The target is a hemerythrin domain-containing protein from Lachnospiraceae.

Target sequence: MLIQSYIETHKKIAAQVEAITKLISSGSIEDNAFDIGREISRLSGLLNVHLNSEDRYLYPKLLESNDSSVKTLAKRYQDEMGGLIGEFNKFKSRYNTKTGILENKEGLAREWNGIVRKLSQRIEREEKELYTKFERM

Starting binder sequence: NPESPRERLIRAIRRLIREARKLKKEKKNEETRFLIEILLENLAELLSAAFSIDDDDDDDEDLEAFEGEFEAYEEFLEEIKNQ

Predicted complex (target, then binder):
């Protein structure tokens, strides 16, 4: 139930990431800036619920596991990826409006690529390794 | 005087909060109830931020960003309703 809901949310996050990436890389950032800001804010809503749910419910449950390999894996992922919501919120605060985007168009593209890499890595690791261990608990 | 866009957003957020609280009382699953609690916390933060917007500013960019975030929360609640 929970894990299936997380996987479905990962699909929505991926779709939103693709939409934002296309807006940044296709056509004129000036023409797309309003849509970019709105779609970043929509992604923010998805991440605020999803990543906070994982950080505050999923990871603590895994860290309480009787299986030391599960605890070690969960601790490593928490340490490596637990700051992602904060990093995204800093990105959002700069680029969720047309004004902010137009002040630093080159920075937008570069910083977005960094966010995408970290999100994709977290999603892949969670689905490949972490979620299956939670379900077997 | 007609309701400003900011006032409409605030009313929409408050309505979604009431719906989420009602849904939390109906759902028994611990995991689902925790998701609703996270949603309620984010809605409360969005509501607080919406009160901080200066009505005289009338900045469509800020309101549109809030609307984008709000739509994500609406979608989460609709999905939970269908579980």
């Amino acid at each position: 139930m929970l894990i299936q809901s997380y996987i479905e949310t990962h699909k929505k996050i991926a779709a939103q990431v693709e939409a934002i990436t296309k807006l940044i890389s296709s056509g004129s950032i000036e023409d797309n800036a309003f849509d970019i800001g709105r779609e970043i804010s929509r992604l923010s809503g998805l991440l605020n619920v999803h990543l906070n749910s994982e950080d505050r419910y999923l990871y603590p449950k895994l860290l309480e596991s009787n299986d030391s390999s599960v605890k070690t894996l969960a601790k490593r992922y928490q340490d490596e990826m637990g700051g992602l919501i904060g990093e995204f919120n800093k990105f959002k605060s700069r680029y969720n409006t047309k004004t902010g985007i137009l002040e630093n168009k080159e920075g937008l593209a570069r910083e977005w690529n960094g966010i995408v890499r970290k999100l994709s890595q977290r999603i892949e690791r969670e689905e490949k390794e972490l979620y299956t261990k939670f379900e077997r608990m | 005087n007609p309701e400003s866009p900011r006032e409409r957003l605030i009313r929409a957020i408050r309505r979604l909060i009431r719906e989420a609280r009602k849904l939390k009382k109906e759902k028994k699953n611990e995991e689902t109830r925790f998701l609703i609690e996270i949603l309620l916390e984010n809605l409360a933060e969005l509501l607080s931020a919406a009160f901080s917007i200066d009505d005289d500013d009338d900045d469509d960019e800020d309101l549109e960003a809030f609307e984008g975030e709000f739509e994500a929360y609406e979608e989460f609640l609709e999905e939970i309703k269908n579980q």

All structures and binding effects described here are predicted by computation, and none has been measured in a laboratory.

The first candidate carries E31D, L35P, E64D and E71D. In the starting binder, Glu31 rests against the target's Leu2 and Tyr57, Leu35 grazes Leu2 and Ser53, and Glu64 and Glu71 form salt bridges to the target's Arg38, with Glu71 also reaching Arg42. The candidate is expected to be a much weaker binder. It docks differently, with Asp31 beside the target's Thr97 to Thr99 and the other new aspartates disengaged. Proline probably disturbs the binder's second helix, and aspartate may be too short for the arginines.

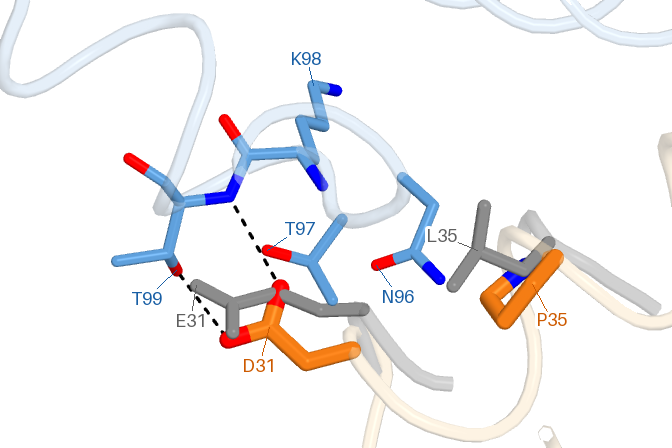
E31D and L35P in superimposed binders near the target's Asn96 to Thr99, with old side chains gray, new ones orange and target residues blue. Throughout, dashed lines are the polar contacts of just the one model drawn; only those that persist from model to model count as bonds in the text.

The starting design remains the parent, the best design so far, for E71L, A72R, Y73F and E79Q. Its Glu71 pairs with the target's arginines and Glu79 with Lys12, while Ala72 and Tyr73 cover the target's Gly45. This set underperforms badly in silico, yielding no reliable binding arrangement. A plausible culprit is the binder's Arg72, a large cation placed in a tight space near the target's Arg42.

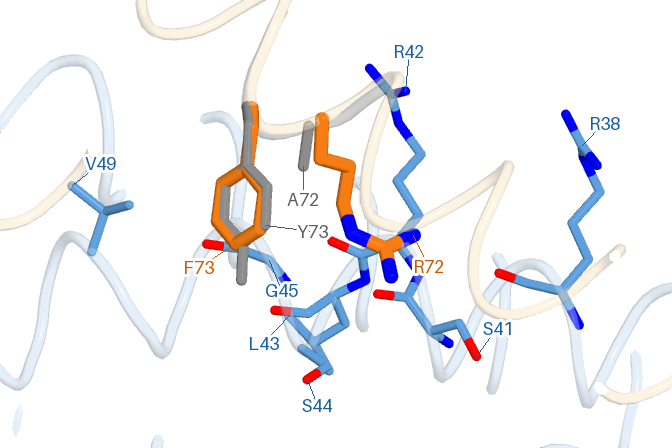
A72R and Y73F overlaid on the parent complex, near the target's Arg42, Gly45 and Val49.

E69Q and Y73F alter two binder residues that hydrogen-bond to the target's Asn48; Glu69 also pairs with Lys92. Together they are predicted to destabilize the complex. Phe73 still covers the target's Gly45 and Val49, but Gln69 merely leans on Ser41. Removing the charge and the hydroxyl seems to sacrifice polar contacts with little in return.

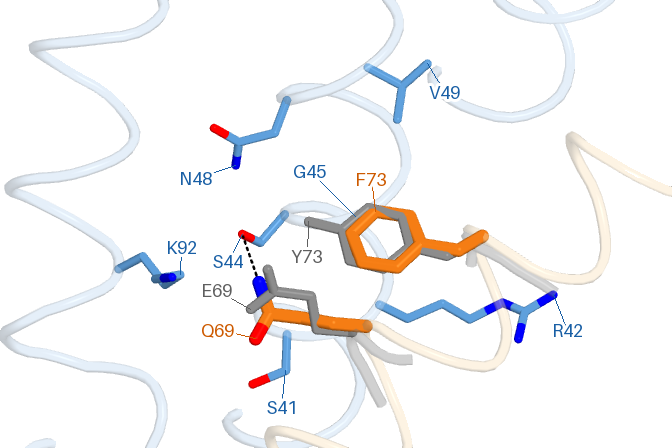
E69Q and Y73F with the target's Ser41, Asn48, Val49 and Lys92.

Next come I38V, N42Q, E64Q and E69D. The parent's Ile38 touches the target's Val49, Asn52 and Arg56, Asn42 touches Asn48, and Glu64 and Glu69 pair with Arg38 and Lys92. A weaker binder is expected. Asp69 keeps its salt bridge, but both it and the binder's Tyr73 lack the hydrogen bond to Asn48, and neutral Gln64 leaves Arg38. These polar losses may add up.

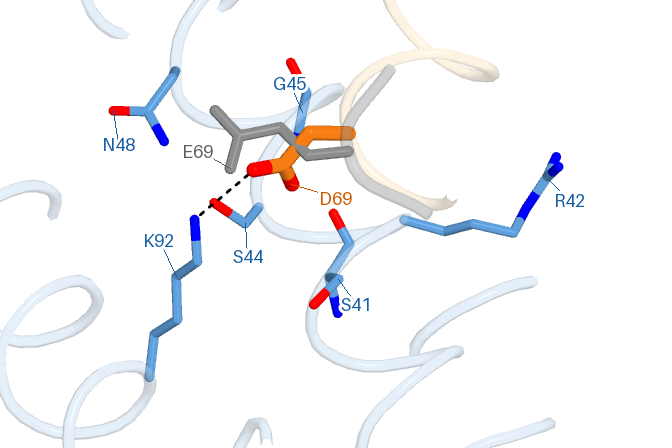
E69D with the target's Ser41, Asn48 and Lys92.

Another candidate combines E30N, E61D, E71M and F76M. The binder's Glu30 touches the target's Tyr57, Glu61 hydrogen-bonds to Lys98 and Thr99, Glu71 pairs with Arg38 and Arg42, and Phe76 covers Thr9, Leu46 and Val49. In silico, it underperforms the parent. Asp61 preserves its contacts, but Asn30 and Met71 disengage and Met76 misses Thr9. Losing the acid beside the target's arginines is one likely cost.

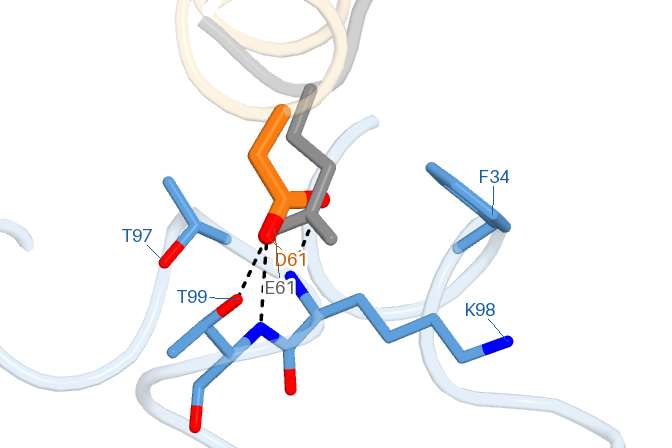
E61D with the target's Phe34, Thr97, Lys98 and Thr99.

F34V, L35A, L39E and E69K change the binder's Phe34, which lies on the target's Arg56 and Tyr57, two lightly engaged leucines, and Glu69, the partner of the target's Lys92. The mutations are predicted to destabilize the complex severely, and no trustworthy docking emerges. Stripping hydrophobic surface from the second helix while setting lysine against lysine could explain this.

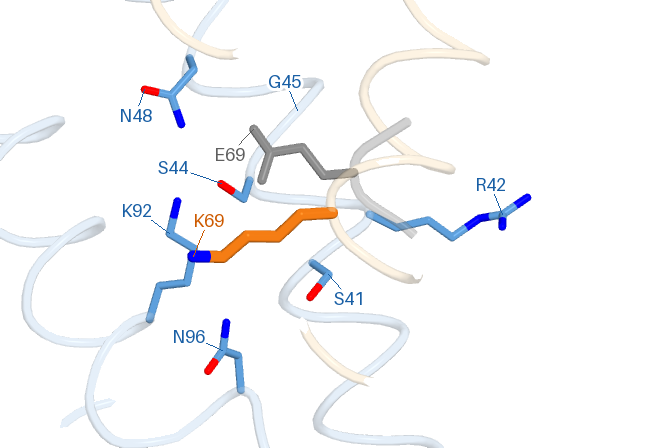
E69K with the target's Asn48, Lys92 and Asn96.

With F34Y, E61G, Y73H and E75R, the binder changes its rings against the target's Tyr57 and Val49, its hydrogen bonds to Lys98 and Thr99, and its Glu75 salt bridges to Lys12 and Arg42. Far weaker binding is expected, again without a dependable model of the complex. The binder's Arg75 would face positive charges, and Gly61 has no side chain for hydrogen bonding, though neither effect is isolated.

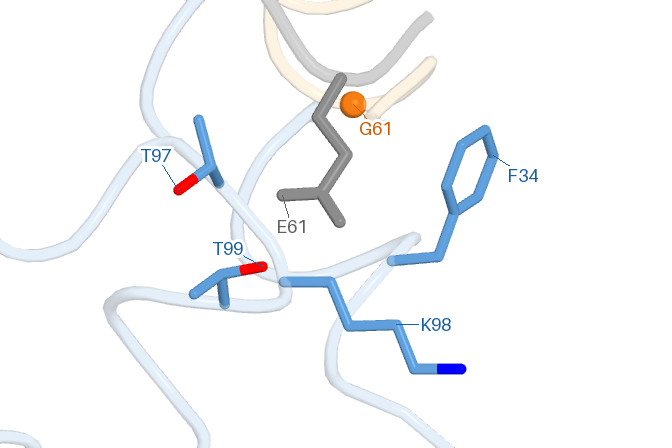
E61G with the target's Phe34, Thr97, Lys98 and Thr99.

L35F, E41S, E64I and E67F follow. The parent's Leu35 and Glu67 only brush the target, whereas Glu41 and Glu64 form salt bridges to its Arg56 and Arg38. This candidate underperforms in silico. Phe35 settles on the target's Val49 and Ser53, and Ile64 stays against Phe34 and Arg38, but Phe67 finds no lasting partner. The added hydrophobic surface apparently fails to repay the lost salt bridges.

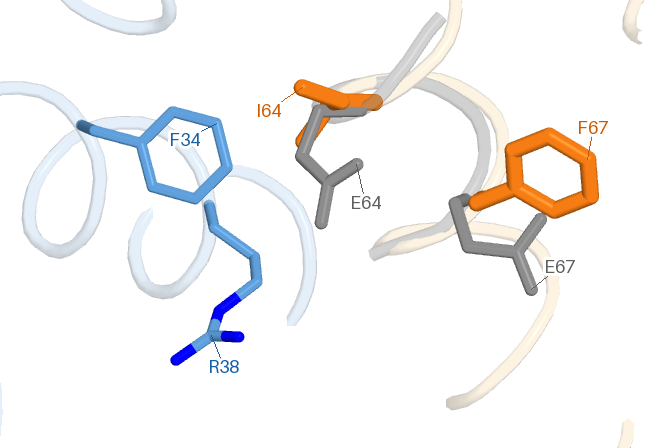
E64I and E67F with the target's Phe34 and Arg38.

E30P and G68A replace the binder's Glu30, against the target's Tyr57, and Gly68, which scarcely reaches Arg38, Ser41 and Arg42. The pair is predicted to stabilize the complex, and this candidate becomes the parent. Ala68 now fits against those same residues, while Pro30 only skims Tyr57. Alanine probably fills a small gap and steadies the third helix, and proline may suit the start of the second. The gain comes even though the binder's Glu64 and Glu71 lose their salt bridges to Arg38.

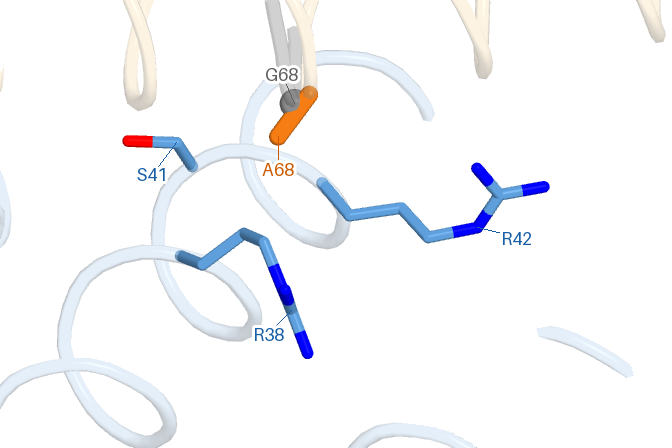
G68A with the target's Arg38, Ser41 and Arg42.

E75I, F76M, E79I and Q83N rework the binder's C-terminal end. Glu75 and Glu79 pair with the target's Lys12, Glu75 also with Arg42; Phe76 covers Thr9, Leu46 and Val49; and Gln83 brushes Ser5. The result is expected to be a stronger binder, and all four mutations are carried forward. Ile75 meets the target's Lys12 and Leu46, Ile79 lies across Ser5, Glu8 and Thr9, and Met76 keeps phenylalanine's partners. Asn83 touches Gln4 and Ser5 and forms a backbone hydrogen bond with Met1. Close nonpolar contact seems to outweigh the lost salt bridges and the hydrogen bonds to Asn48, which also disappear. Since F76M appeared in an earlier losing candidate, it cannot be credited alone.

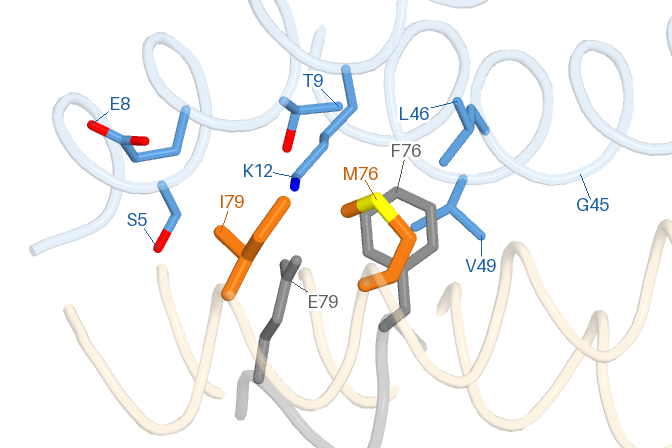
F76M and E79I with the target's Ser5, Glu8, Thr9, Leu46 and Val49.

On this new parent, N29A and I79Y change Asn29, marginally in contact with the target's Met1, and Ile79, on Ser5, Glu8 and Thr9. The prediction is a weaker binder. Ala29 is disengaged, Tyr79 misses Thr9, and the binder's Ile75 leaves the target's Leu46. The ring may be too bulky for this spot.

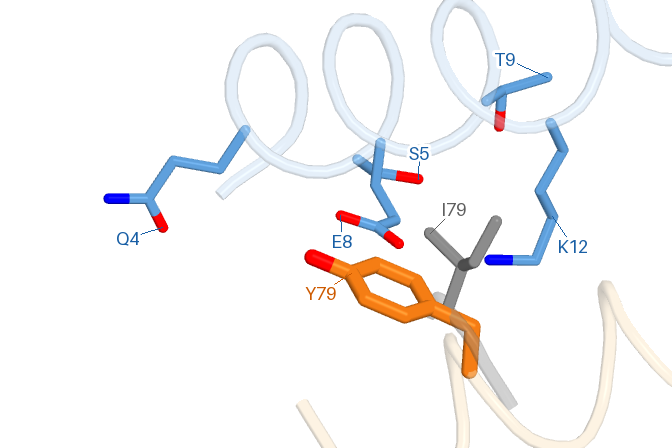
I79Y with the target's Ser5, Glu8 and Thr9.

E31L and I38V act on the second helix, where Glu31 touches the target's Leu2 and Tyr57, and Ile38 now touches Val49, Ser53 and Arg56. In silico, the candidate roughly matches the parent, which is retained. Leu31 reaches a hydrophobic patch of the target's Ile3, Tyr6, Tyr57 and Phe134, while Val38 gives up Arg56. The contacts do not explain why this patch brings no net gain.

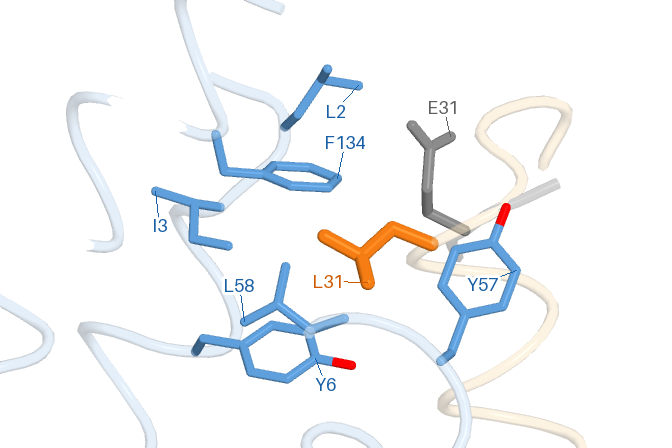
E31L with the target's Leu2, Ile3, Tyr6, Tyr57 and Phe134.

I38V returns alongside A72G, which trims the binder's Ala72 where it meets the target's Arg42, Gly45 and Leu46. Predicted stability is essentially unchanged, and neither mutation is kept. Val38 still covers the target's Val49 and Ser53, while Gly72 makes only glancing contact. Each deleted methyl group appears dispensable.

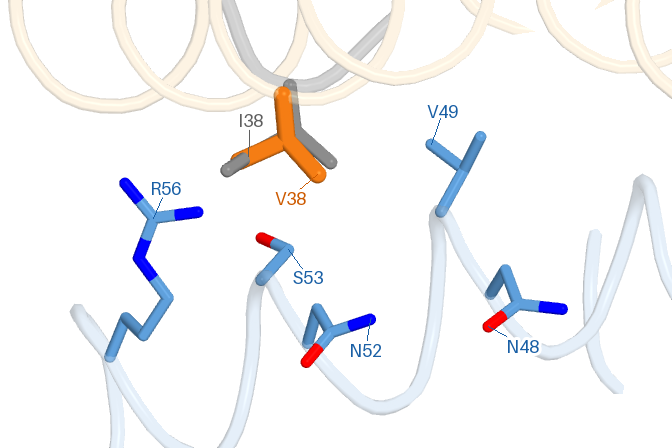
I38V with the target's Val49, Ser53 and Arg56.

A further candidate joins A72G to N1S, F34K and N83Q. The parent's Asn1 has no lasting target contact, Phe34 lies on the target's Arg56 and Tyr57, and Asn83 hydrogen-bonds to the Met1 backbone. It is expected to bind about as well as the parent, which stays. Gln83 loses that bond, and Lys34 keeps Tyr57 despite approaching Arg56's positive charge. Lysine's long carbon chain may partly stand in for the ring.

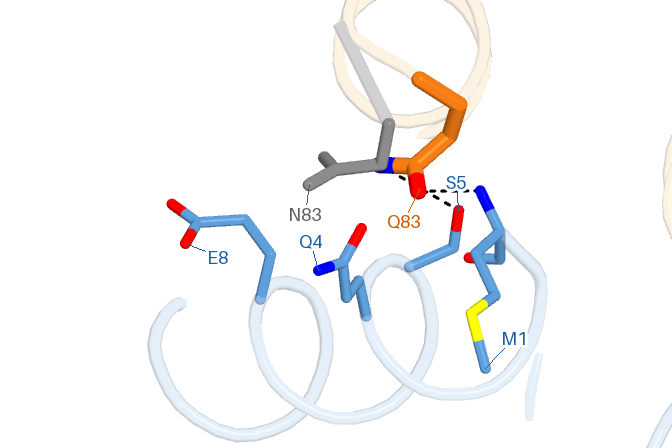
N83Q with the target's Met1, Gln4 and Ser5.

L35E, also paired with A72G, puts a charge where the binder's Leu35 now rests on the target's Leu2. Little change in complex stability is predicted, so the parent stands. Glu35 only skirts the target's Leu2, Ser5, Tyr6, Val49 and Ser53, suggesting a loosely enclosed position.

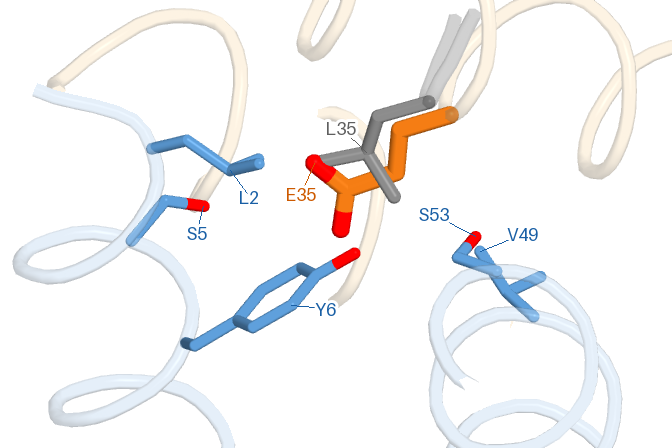
L35E with the target's Leu2, Ser5, Tyr6, Val49 and Ser53.

N29Q, F34L, A68R and Y73M replace the binder's Asn29 near the target's Met1, Phe34 on Arg56 and Tyr57, Ala68 on Arg38, Ser41 and Arg42, and Tyr73 on Gly45 and Val49. This combination underperforms by a wide margin in silico. The binder shifts: its Arg68 hydrogen-bonds to the backbone of the target's Phe34 and Asn96, Met73 disengages, and Ile38 leaves Val49. Arginine probably cannot fit alanine's niche, and methionine may not replace the flat ring.

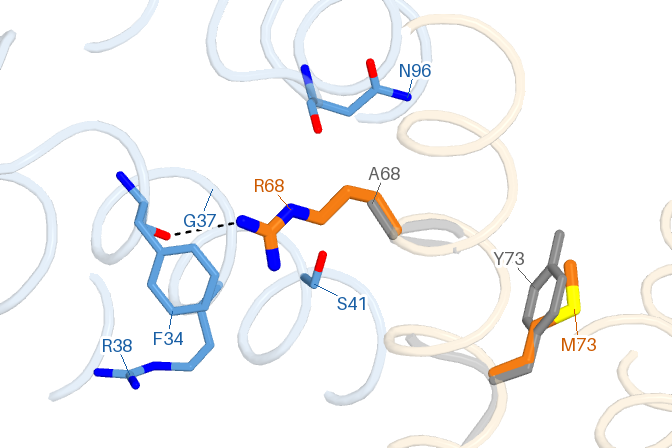
A68R and Y73M in superimposed binders near the target's Phe34, Arg38, Ser41 and Asn96.

L39Y, E71D, I75L and M76K alter the parent's Leu39 on the target's Val49, Glu71 paired with Arg42, Ile75 on Lys12 and Leu46, and Met76 on Thr9, Leu46 and Val49. A large destabilization is predicted. Tyr39 and Asp71 keep their partners, and Lys76 hydrogen-bonds to Thr9, but both Leu75 and Lys76 miss Leu46. Placing a charge in this hydrophobic patch is the likeliest penalty.

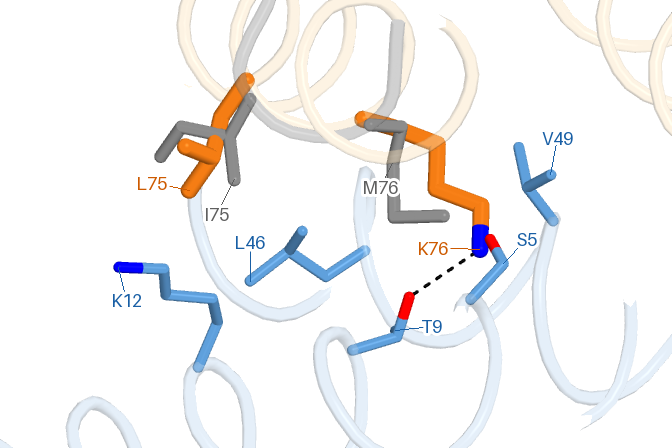
M76K and I75L with the target's Thr9, Lys12, Leu46 and Val49.

The best design overall carries E30P, G68A, E75I, F76M, E79I and Q83N. It outperforms the starting binder in silico, and its interface is predicted with confidence.

Final binder sequence: NPESPRERLIRAIRRLIREARKLKKEKKNPETRFLIEILLENLAELLSAAFSIDDDDDDDEDLEAFEAEFEAYEIMLEIIKNN

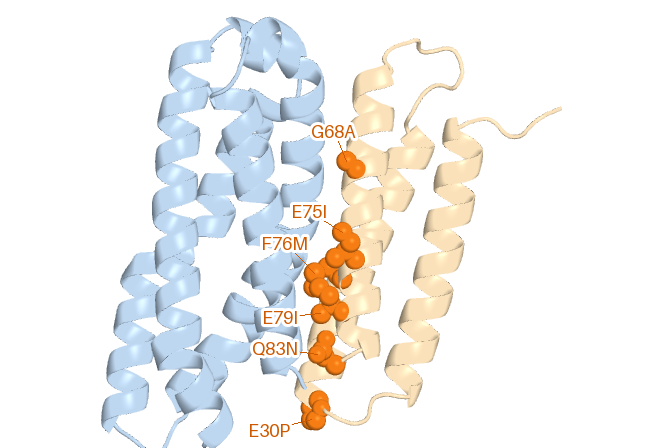
The final complex, with the target pale blue, the binder pale orange and side chains that differ from the start as orange spheres.

The predictions favor a binder that covers the target's Thr9, Leu46, Val49 and their neighbors with nonpolar side chains: isoleucine at binder positions 75 and 79, methionine at 76, and isoleucine or valine at 38. Tyrosine at 73 lies over the target's Gly45 and Val49, and every candidate replacing it fares worse, though always with other mutations. Small residues suit the close approach to the target's Ser41 to Gly45, namely alanine at binder position 68 and alanine or glycine at 72.

Around this core, the favored design keeps acids at binder positions 41, 69 and 71, facing the target's Arg56, Lys92 and Arg42, and at 61, beside the Lys98 backbone. Salt bridges to the target's Lys12 and Arg38 appear expendable, and binder positions 31, 34 and 35 tolerate some substitutions. Judging from mutations made in combination, the predictions argue against positive charge at binder positions 68, 69, 72, 75 and 76, a bulky ring at 79, and proline within the second helix at 35.